A binder for the bacterial flagellar basal body rod protein FlgB faces a surface of mixed chemistry. The site is largely helical, with leucine, isoleucine and alanine side chains lying close to both acidic and basic groups. Covering the nonpolar patches releases water, but it can also strip water from nearby charges, which then need partners.

The FlgB sequence is: MDVNDKTLKALASSLNFRQMRQEIITSNIANAETPGYKSKRVDFEAALARALDVDDQQQLNTEDSRHFDVGNGGFDNLQPEIYEDPNGVVSDDGNTVDRDAELARMAENKILYDATVQLINKKLGLMKYAVGSSN

The starting minibinder, 86 residues long, is: QDLLEQAKEKLPELQELLKNQGVVSDKFRKLLEYYRKAMDKYDKTNDPDRFQELIEELSEIRIDIRIFDKIMELIDEEEDEPERSQ

Modelled complex:
């Protein structure tokens, strides 16, 4: 029944990463008028897809690819990549935040967060009637 | 020009991936409609930086669709196999 553990770990990871992404987006928006502030992005989908063994882009043949494949700790050691937006347009004060783009990403992330919650609820519902209780 | 065509090609591909999904597909469908509207807006401005950003966002959505599809597949296998009855 490792499939059940893998599914819960994938859902928990997705939820956690989307919460982190929401926090980063919120921080970008809060600093849209802060001189010199560089907007940040969060990447995790490729690492999560690899941990799930989903048909994904080709991996780089670096040492980093090997770390992503290590054992059962793949989900527990999954780490999102947080970086400055390489395509950010720099305004006069050195700030790269595009408030409209950040609001769009916030709405997008909320939609996918909700989808994750729905799958968590479905998973918990299956566990509930299979063993007779959980929240 | 070429970026616009790339973006326009990605949306139908994503819609095809969603054809057999339930409630989660409705969430992705709403998201893809949002990006179709954004594409129309950026087309009027002819701004290649916005098209490049749109292509990156659509690529992330593609990966997300496959992640959710895999998770739904795993959940459906649990529902079908709690007893190994078939």

The binder meets the target mainly through its second and third helices. Each design is made from the current lead, initially this starting sequence, and compared with it. All structures and outcomes here are predicted, and none comes from measurement.

## Design 1: K70A+E78R

The replacements K70A+E78R give a far poorer predicted binder. In helix 3 of the current lead, Lys70 rests against target Val54 and Glu78 forms a salt bridge with target Lys123. Alanine removes most of the first side chain, while arginine reverses the charge of the second. Either could be costly, but the variant has no reliable modelled pose from which to judge.

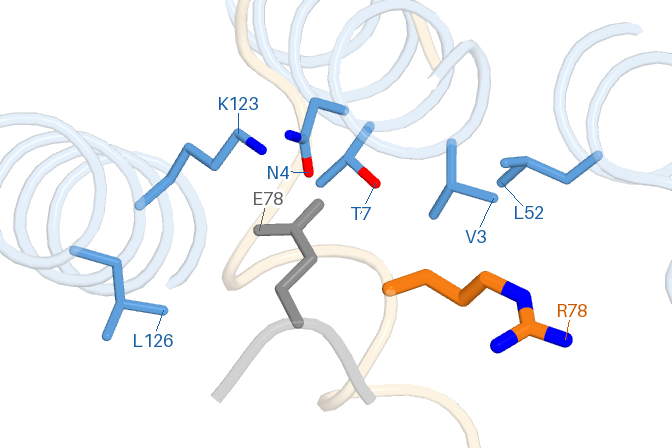
E78R is overlaid on the earlier pose near target Thr7, Lys123 and Leu126, with the old side chain gray, the new one orange and target residues blue. Each close-up shows one of several predicted models, with close polar atoms joined by dashes; the description keeps to bonds found in a majority of the models.

## Design 2: V23L+Y35R

V23L+Y35R is a better predicted binder and becomes the current lead. In a binder loop, Val23 only grazes target Gln118, whereas the longer leucine packs against it. In helix 2, the hydrogen bond from Tyr35 to target Glu108 becomes a salt bridge from arginine. Both added packing and charge pairing are plausible gains, though their contributions cannot be separated.

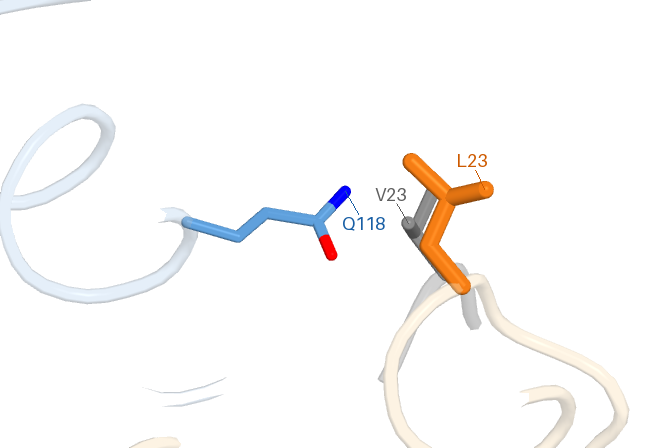
V23L is shown beside target Gln118.

## Design 3: L31A+E57K

With L31A+E57K, the design is a much poorer predicted binder. Leu31 in helix 2 ordinarily lies against target Glu108, Ile111 and Leu112, and Glu57 in helix 3 pairs with target Arg105. The variant cannot be placed with confidence, but alanine would probably leave a gap, and lysine would face another positive charge.

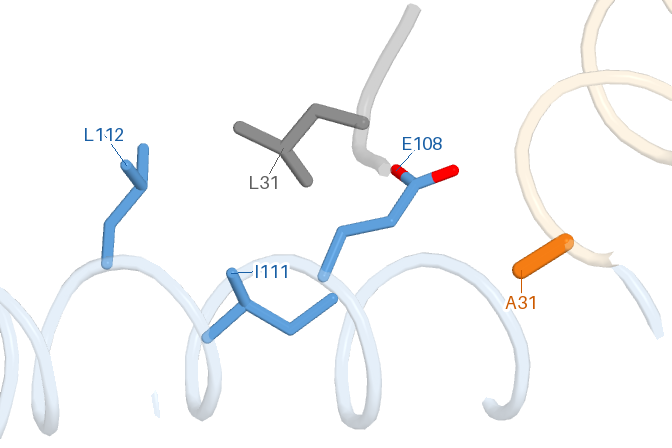
L31A is superimposed on the earlier pose with target Glu108, Ile111 and Leu112.

## Design 4: L74Q+E78Q

Introducing L74Q+E78Q in helix 3 makes a far poorer predicted binder. Binder Leu74 lightly touches target Thr7 and Leu52, and glutamine makes this position polar. Neutralizing binder Glu78 would relieve repulsion from target Asp5 but forfeit the bridge to target Lys123. No dependable pose emerges, so the value of that bridge remains an inference, consistent with design 1.

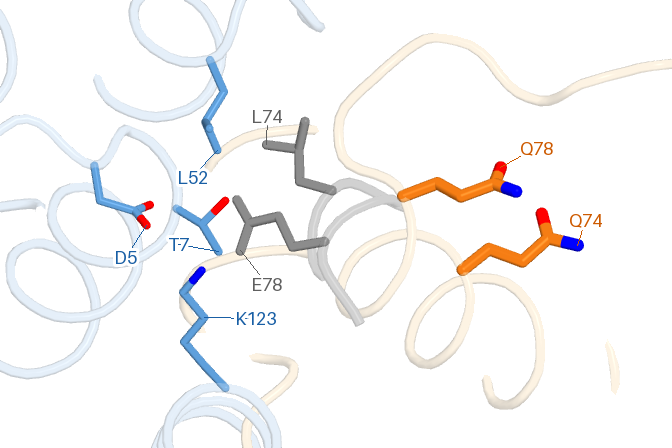
L74Q+E78Q is laid onto the earlier pose beside target Asp5, Thr7, Leu52 and Lys123.

## Design 5: D49K+E57D

D49K+E57D yields a better predicted binder, and both helix 3 replacements are carried forward. Asp49 has no persistent target contact, while lysine just reaches target Asn87 and Gly88. Binder Asp57 keeps the bridge to target Arg105 despite being one methylene shorter, and binder Glu60 gains a bridge to target Arg21. The benefit may come from a small rearrangement of this charged network.

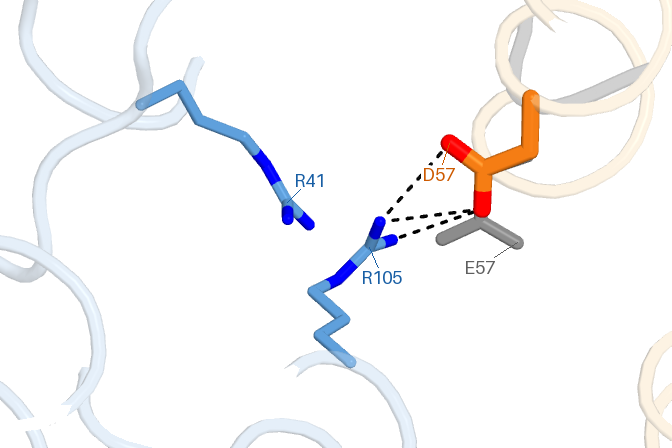
E57D appears with target Arg41 and Arg105.

## Design 6: L17F+D64T

The pair L17F+D64T produces a far poorer predicted binder. Position 17 in helix 1 makes no lasting target contact with either side chain. In helix 3, Asp64 bridges to target Arg18 and packs against target Glu45 and Leu112, of which threonine retains only Leu112. Losing the polar pairing may matter, although phenylalanine could also disturb the binder's own fold.

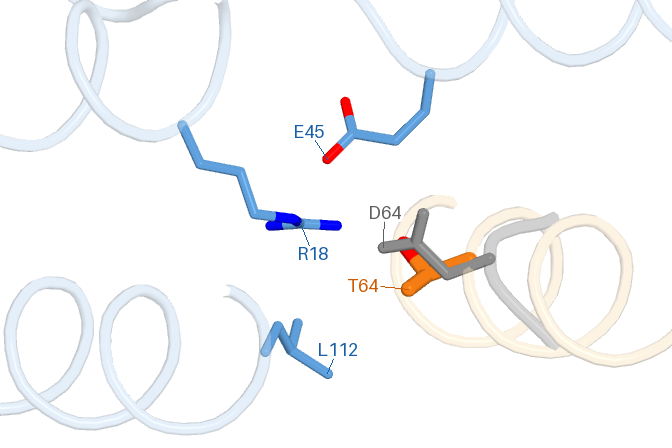
D64T is shown among target Arg18, Glu45 and Leu112.

## Design 7: Y34A+E79K

Y34A+E79K leaves predicted binding about the same, so the current lead stands. Tyr34 in helix 2 covers target Ala107, Glu108 and Ile111, while alanine merely brushes Glu108. In helix 3, Lys79 loses the glutamate's bridge to target Lys122 but still lies against target Leu126. Neither the ring nor this bridge appears essential, unless opposing effects cancel.

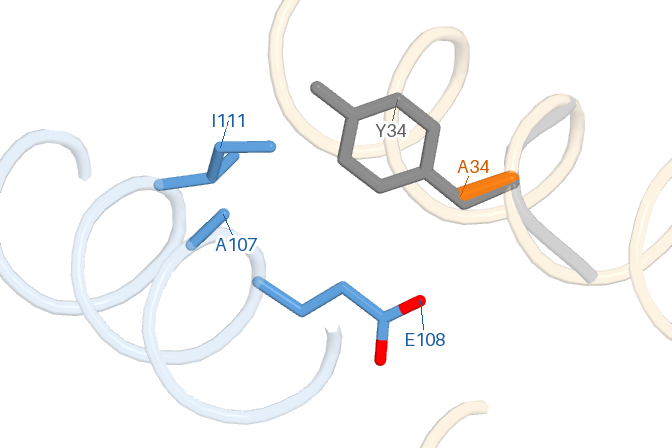
Y34A is drawn with target Ala107, Glu108 and Ile111.

## Design 8: V24I+P82V

Combining V24I+P82V gives a better predicted binder, which takes over as the current lead. In helix 2, Val24 touches target Ala115 and Leu119, and isoleucine keeps only the latter. Near the end of helix 3, Pro82 has no stable contact, but valine meets target Leu126, Tyr129 and Ala130. This added hydrophobic packing is a likely explanation, and removing proline may also steady the helix, but neither replacement is tested alone.

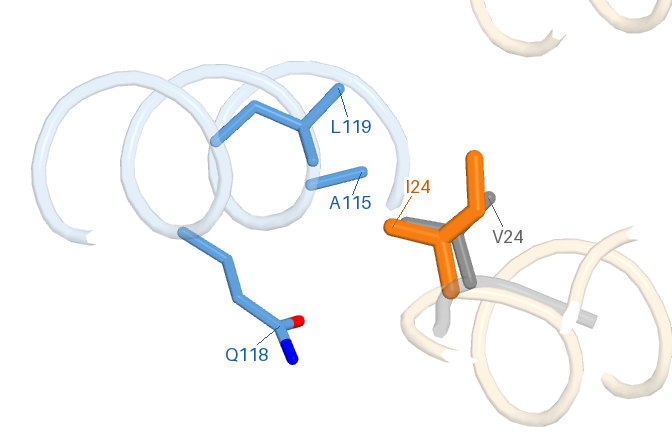
V24I is seen near target Ala115, Gln118 and Leu119.

## Design 9: K30Y+D64V

K30Y+D64V is a much poorer predicted binder. Lys30 in helix 2 has a marginal contact with target Ile111, which tyrosine does not maintain. Binder Val64 still fits against target Glu45 and Leu112 but cannot pair with target Arg18. Like threonine in design 6, valine is branched at the beta carbon, so a lower preference for helices may add to the cost.

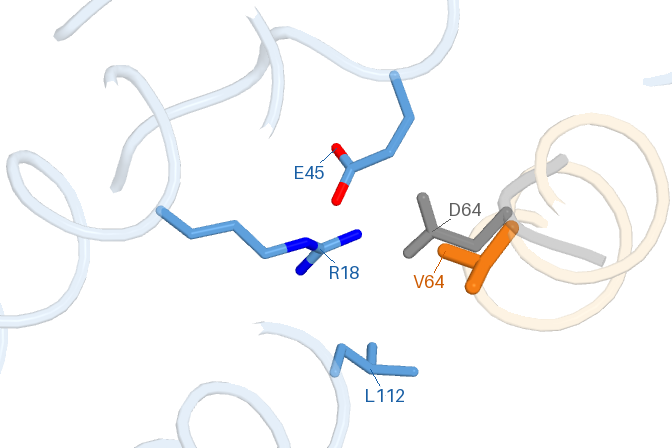
D64V is pictured with target Arg18, Glu45 and Leu112.

## Design 10: D64S+F68Q

D64S+F68Q makes a comparable predicted binder and is not carried forward. Serine exchanges the salt bridge for hydrogen bonds to target Arg18 and Glu45. Phe68 in helix 3 contacts target Arg18, Ala115, Thr116 and Leu119, whereas glutamine keeps Leu119 and hydrogen bonds to Thr116. At least in this combination, well-placed hydrogen bonds seem able to compensate for a lost charge and a lost ring.

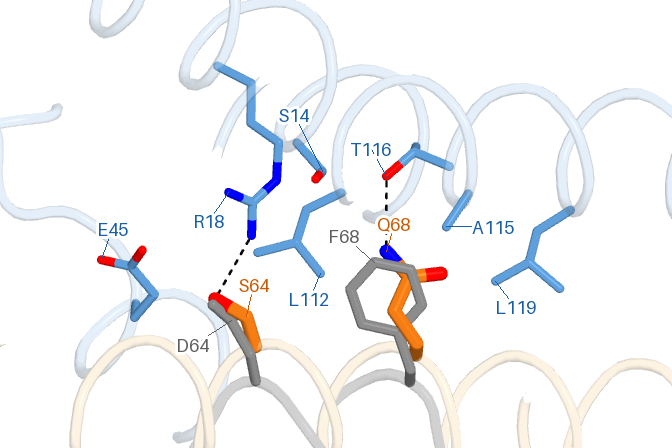
D64S+F68Q is shown with target residues including Arg18, Glu45, Thr116 and Leu119.

## Design 11: L18I+R50K

From L18I+R50K comes a better predicted binder, now the current lead. Position 18 in helix 1 has no consistent target contact before or after, and Lys50 in helix 3 preserves the arginine's bridge to target Asp98. These contacts do not explain the gain. New packing elsewhere, including binder Leu31 against target Ile111 and binder Gln52 against target Asn87, suggests an indirect adjustment.

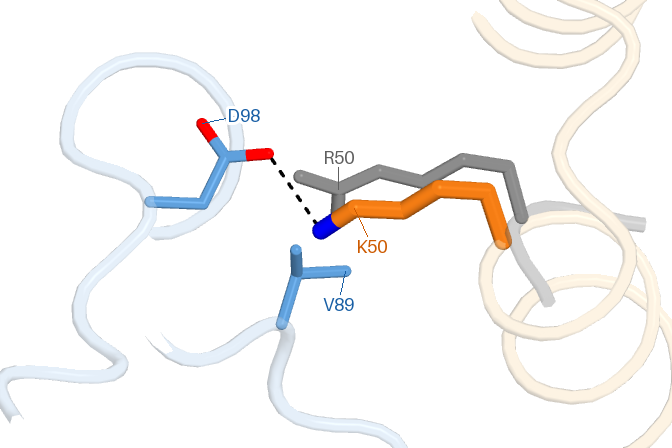
R50K appears beside target Val89 and Asp98.

## Design 12: K30D+F68W

The design carrying K30D+F68W is a far poorer predicted binder. Aspartate loses the contact that binder Lys30 makes with target Ile111. Tryptophan retains target Ala115, Thr116 and Leu119 but gives up Arg18. Binder Leu23, Lys27 and Leu31 also lose contacts, so the larger ring or the reversed charge may unsettle the packing along helix 2.

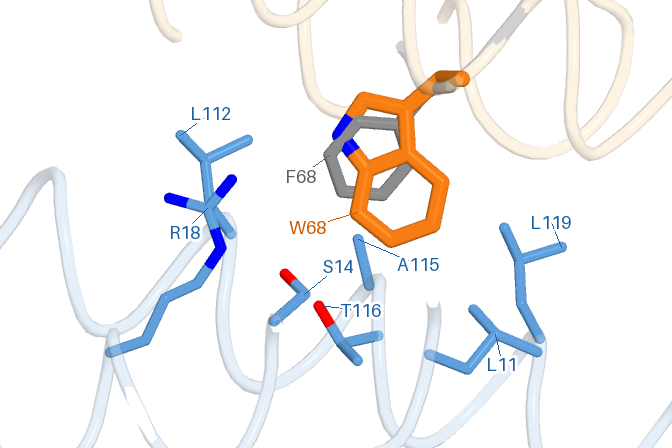
F68W is drawn among target residues including Arg18, Ala115, Thr116 and Leu119.

## Design 13: D47Y+F68Y

D47Y+F68Y results in a poorer predicted binder. In a binder loop, Asp47 skims target Val89, and tyrosine finds no regular partner. Binder Tyr68 hydrogen bonds to target Ser14, Arg18 and Thr116 but loses the ring's packing against Arg18 and Ala115. The new bonds may not repay that loss and the cost of burying a hydroxyl, though the loop replacement could also contribute.

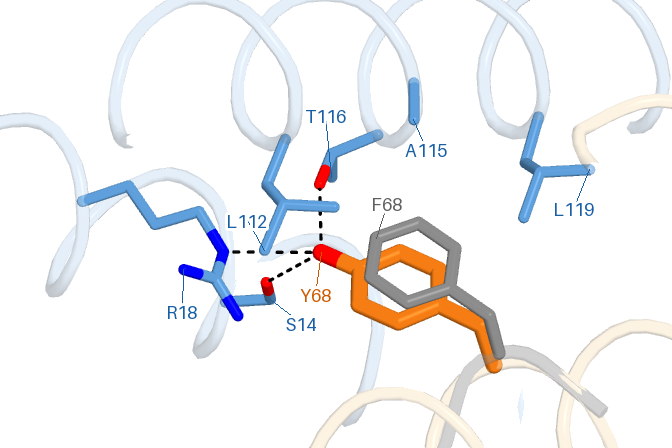
F68Y is shown with nearby target residues, among them Ser14, Arg18 and Thr116.

## Design 14: I63L+I75L

With I63L+I75L in helix 3, predicted binding is essentially unchanged, and the current lead is retained. Either side chain at binder position 63 touches target Glu45 and Ala46. Binder Leu75 adds target Leu119 and Lys123 to the existing contacts with Thr7 and Lys122, while binder Val82 loses target Leu126. Both sites appear to accept either isomer.

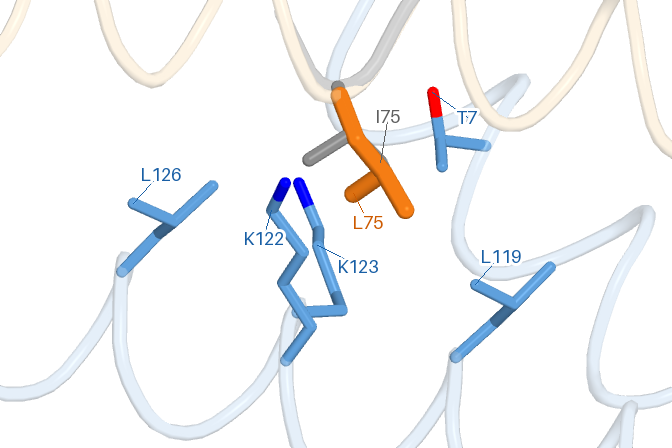
I75L is seen with target Thr7, Leu119, Lys122, Lys123 and Leu126.

## Design 15: Y34K+D64R

Y34K+D64R is a poorer predicted binder than the current lead. Each replacement turns a packing contact into a salt bridge, Lys34 with target Glu108 and Arg64 with target Glu45. However, arginine gives up the pairing with target Arg18 and approaches the like charge of target Arg21, while binder Lys50 loses target Asp98. The new bridges apparently fail to offset these costs.

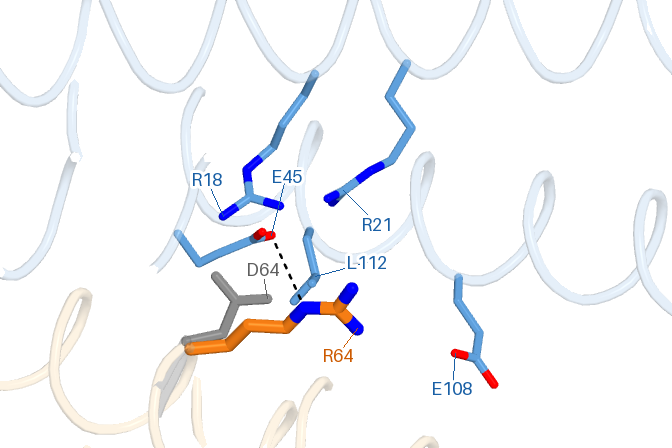
D64R is pictured among target Arg18, Arg21, Glu45, Glu108 and Leu112.

## Design 16: E60D+F68N

E60D+F68N gives a far poorer predicted binder. In helix 3, Glu60 bridges to target Arg21 and rests against target Glu45, whereas aspartate pairs with target Arg41 instead. Binder Asn68 keeps only target Leu119. It may be too short to form the hydrogen bond to target Thr116 that glutamine makes in design 10, though the switch at position 60 may also matter.

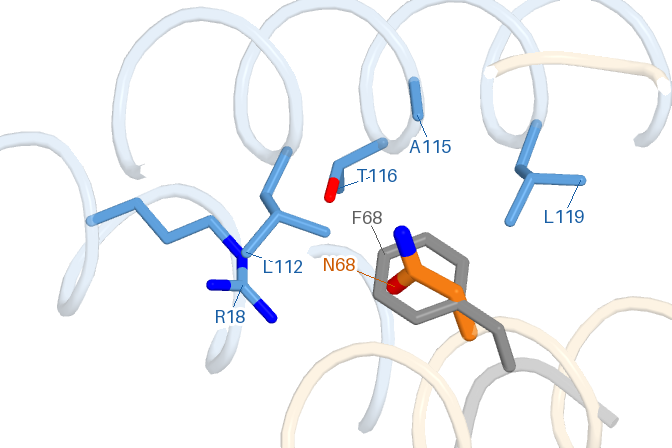
F68N is shown with target Arg18, Leu112, Ala115, Thr116 and Leu119.

## What the site asks of a binder

Design 11 is the best overall and a far better predicted binder than the start, with a confidently modelled interface. It carries L18I+V23L+V24I+Y35R+D49K+R50K+E57D+P82V.

Its sequence is: QDLLEQAKEKLPELQELIKNQGLISDKFRKLLEYRRKAMDKYDKTNDPKKFQELIEDLSEIRIDIRIFDKIMELIDEEEDEVERSQ

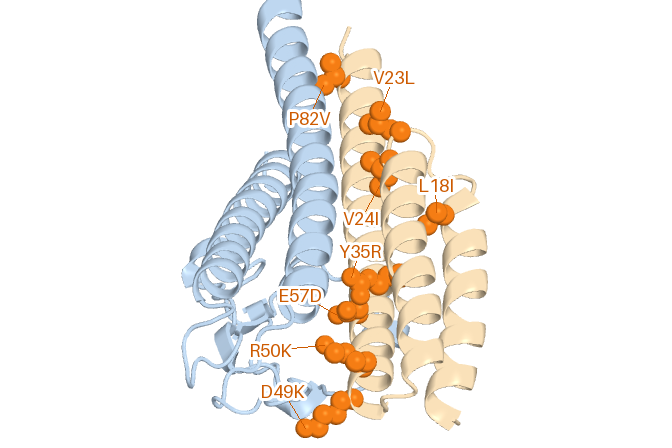
The whole complex shows FlgB in pale blue and the binder in pale orange, with side chains that differ from the start as orange spheres.

The predictions favor nonpolar packing from two helices. Binder Phe28 and Leu31 cover the target around Ile111 and Leu112, while binder Ile67, Phe68, Ile71 and Met72 cover the region around target Leu52 and Leu119. Aliphatic side chains at binder positions 23 and 82 extend this surface, and isoleucine or leucine serves at 63 and 75.

They also favor matched charges: binder Arg35 with target Glu108, Lys50 with target Asp98, Asp57 with target Arg41 and Arg105, Glu60 with target Arg21, and Glu78 with target Lys123. Binder position 64 appears to suit a small polar side chain that engages target Arg18, either aspartate or, alongside Gln68, serine.

The predictions disfavor designs that trim binder Leu31, reverse the charge at 57, remove the acid at 78, place threonine, valine or arginine at 64, or put tryptophan, tyrosine or asparagine at 68. Because every replacement is tested with a partner, these preferences are inferences, firmest where several designs agree.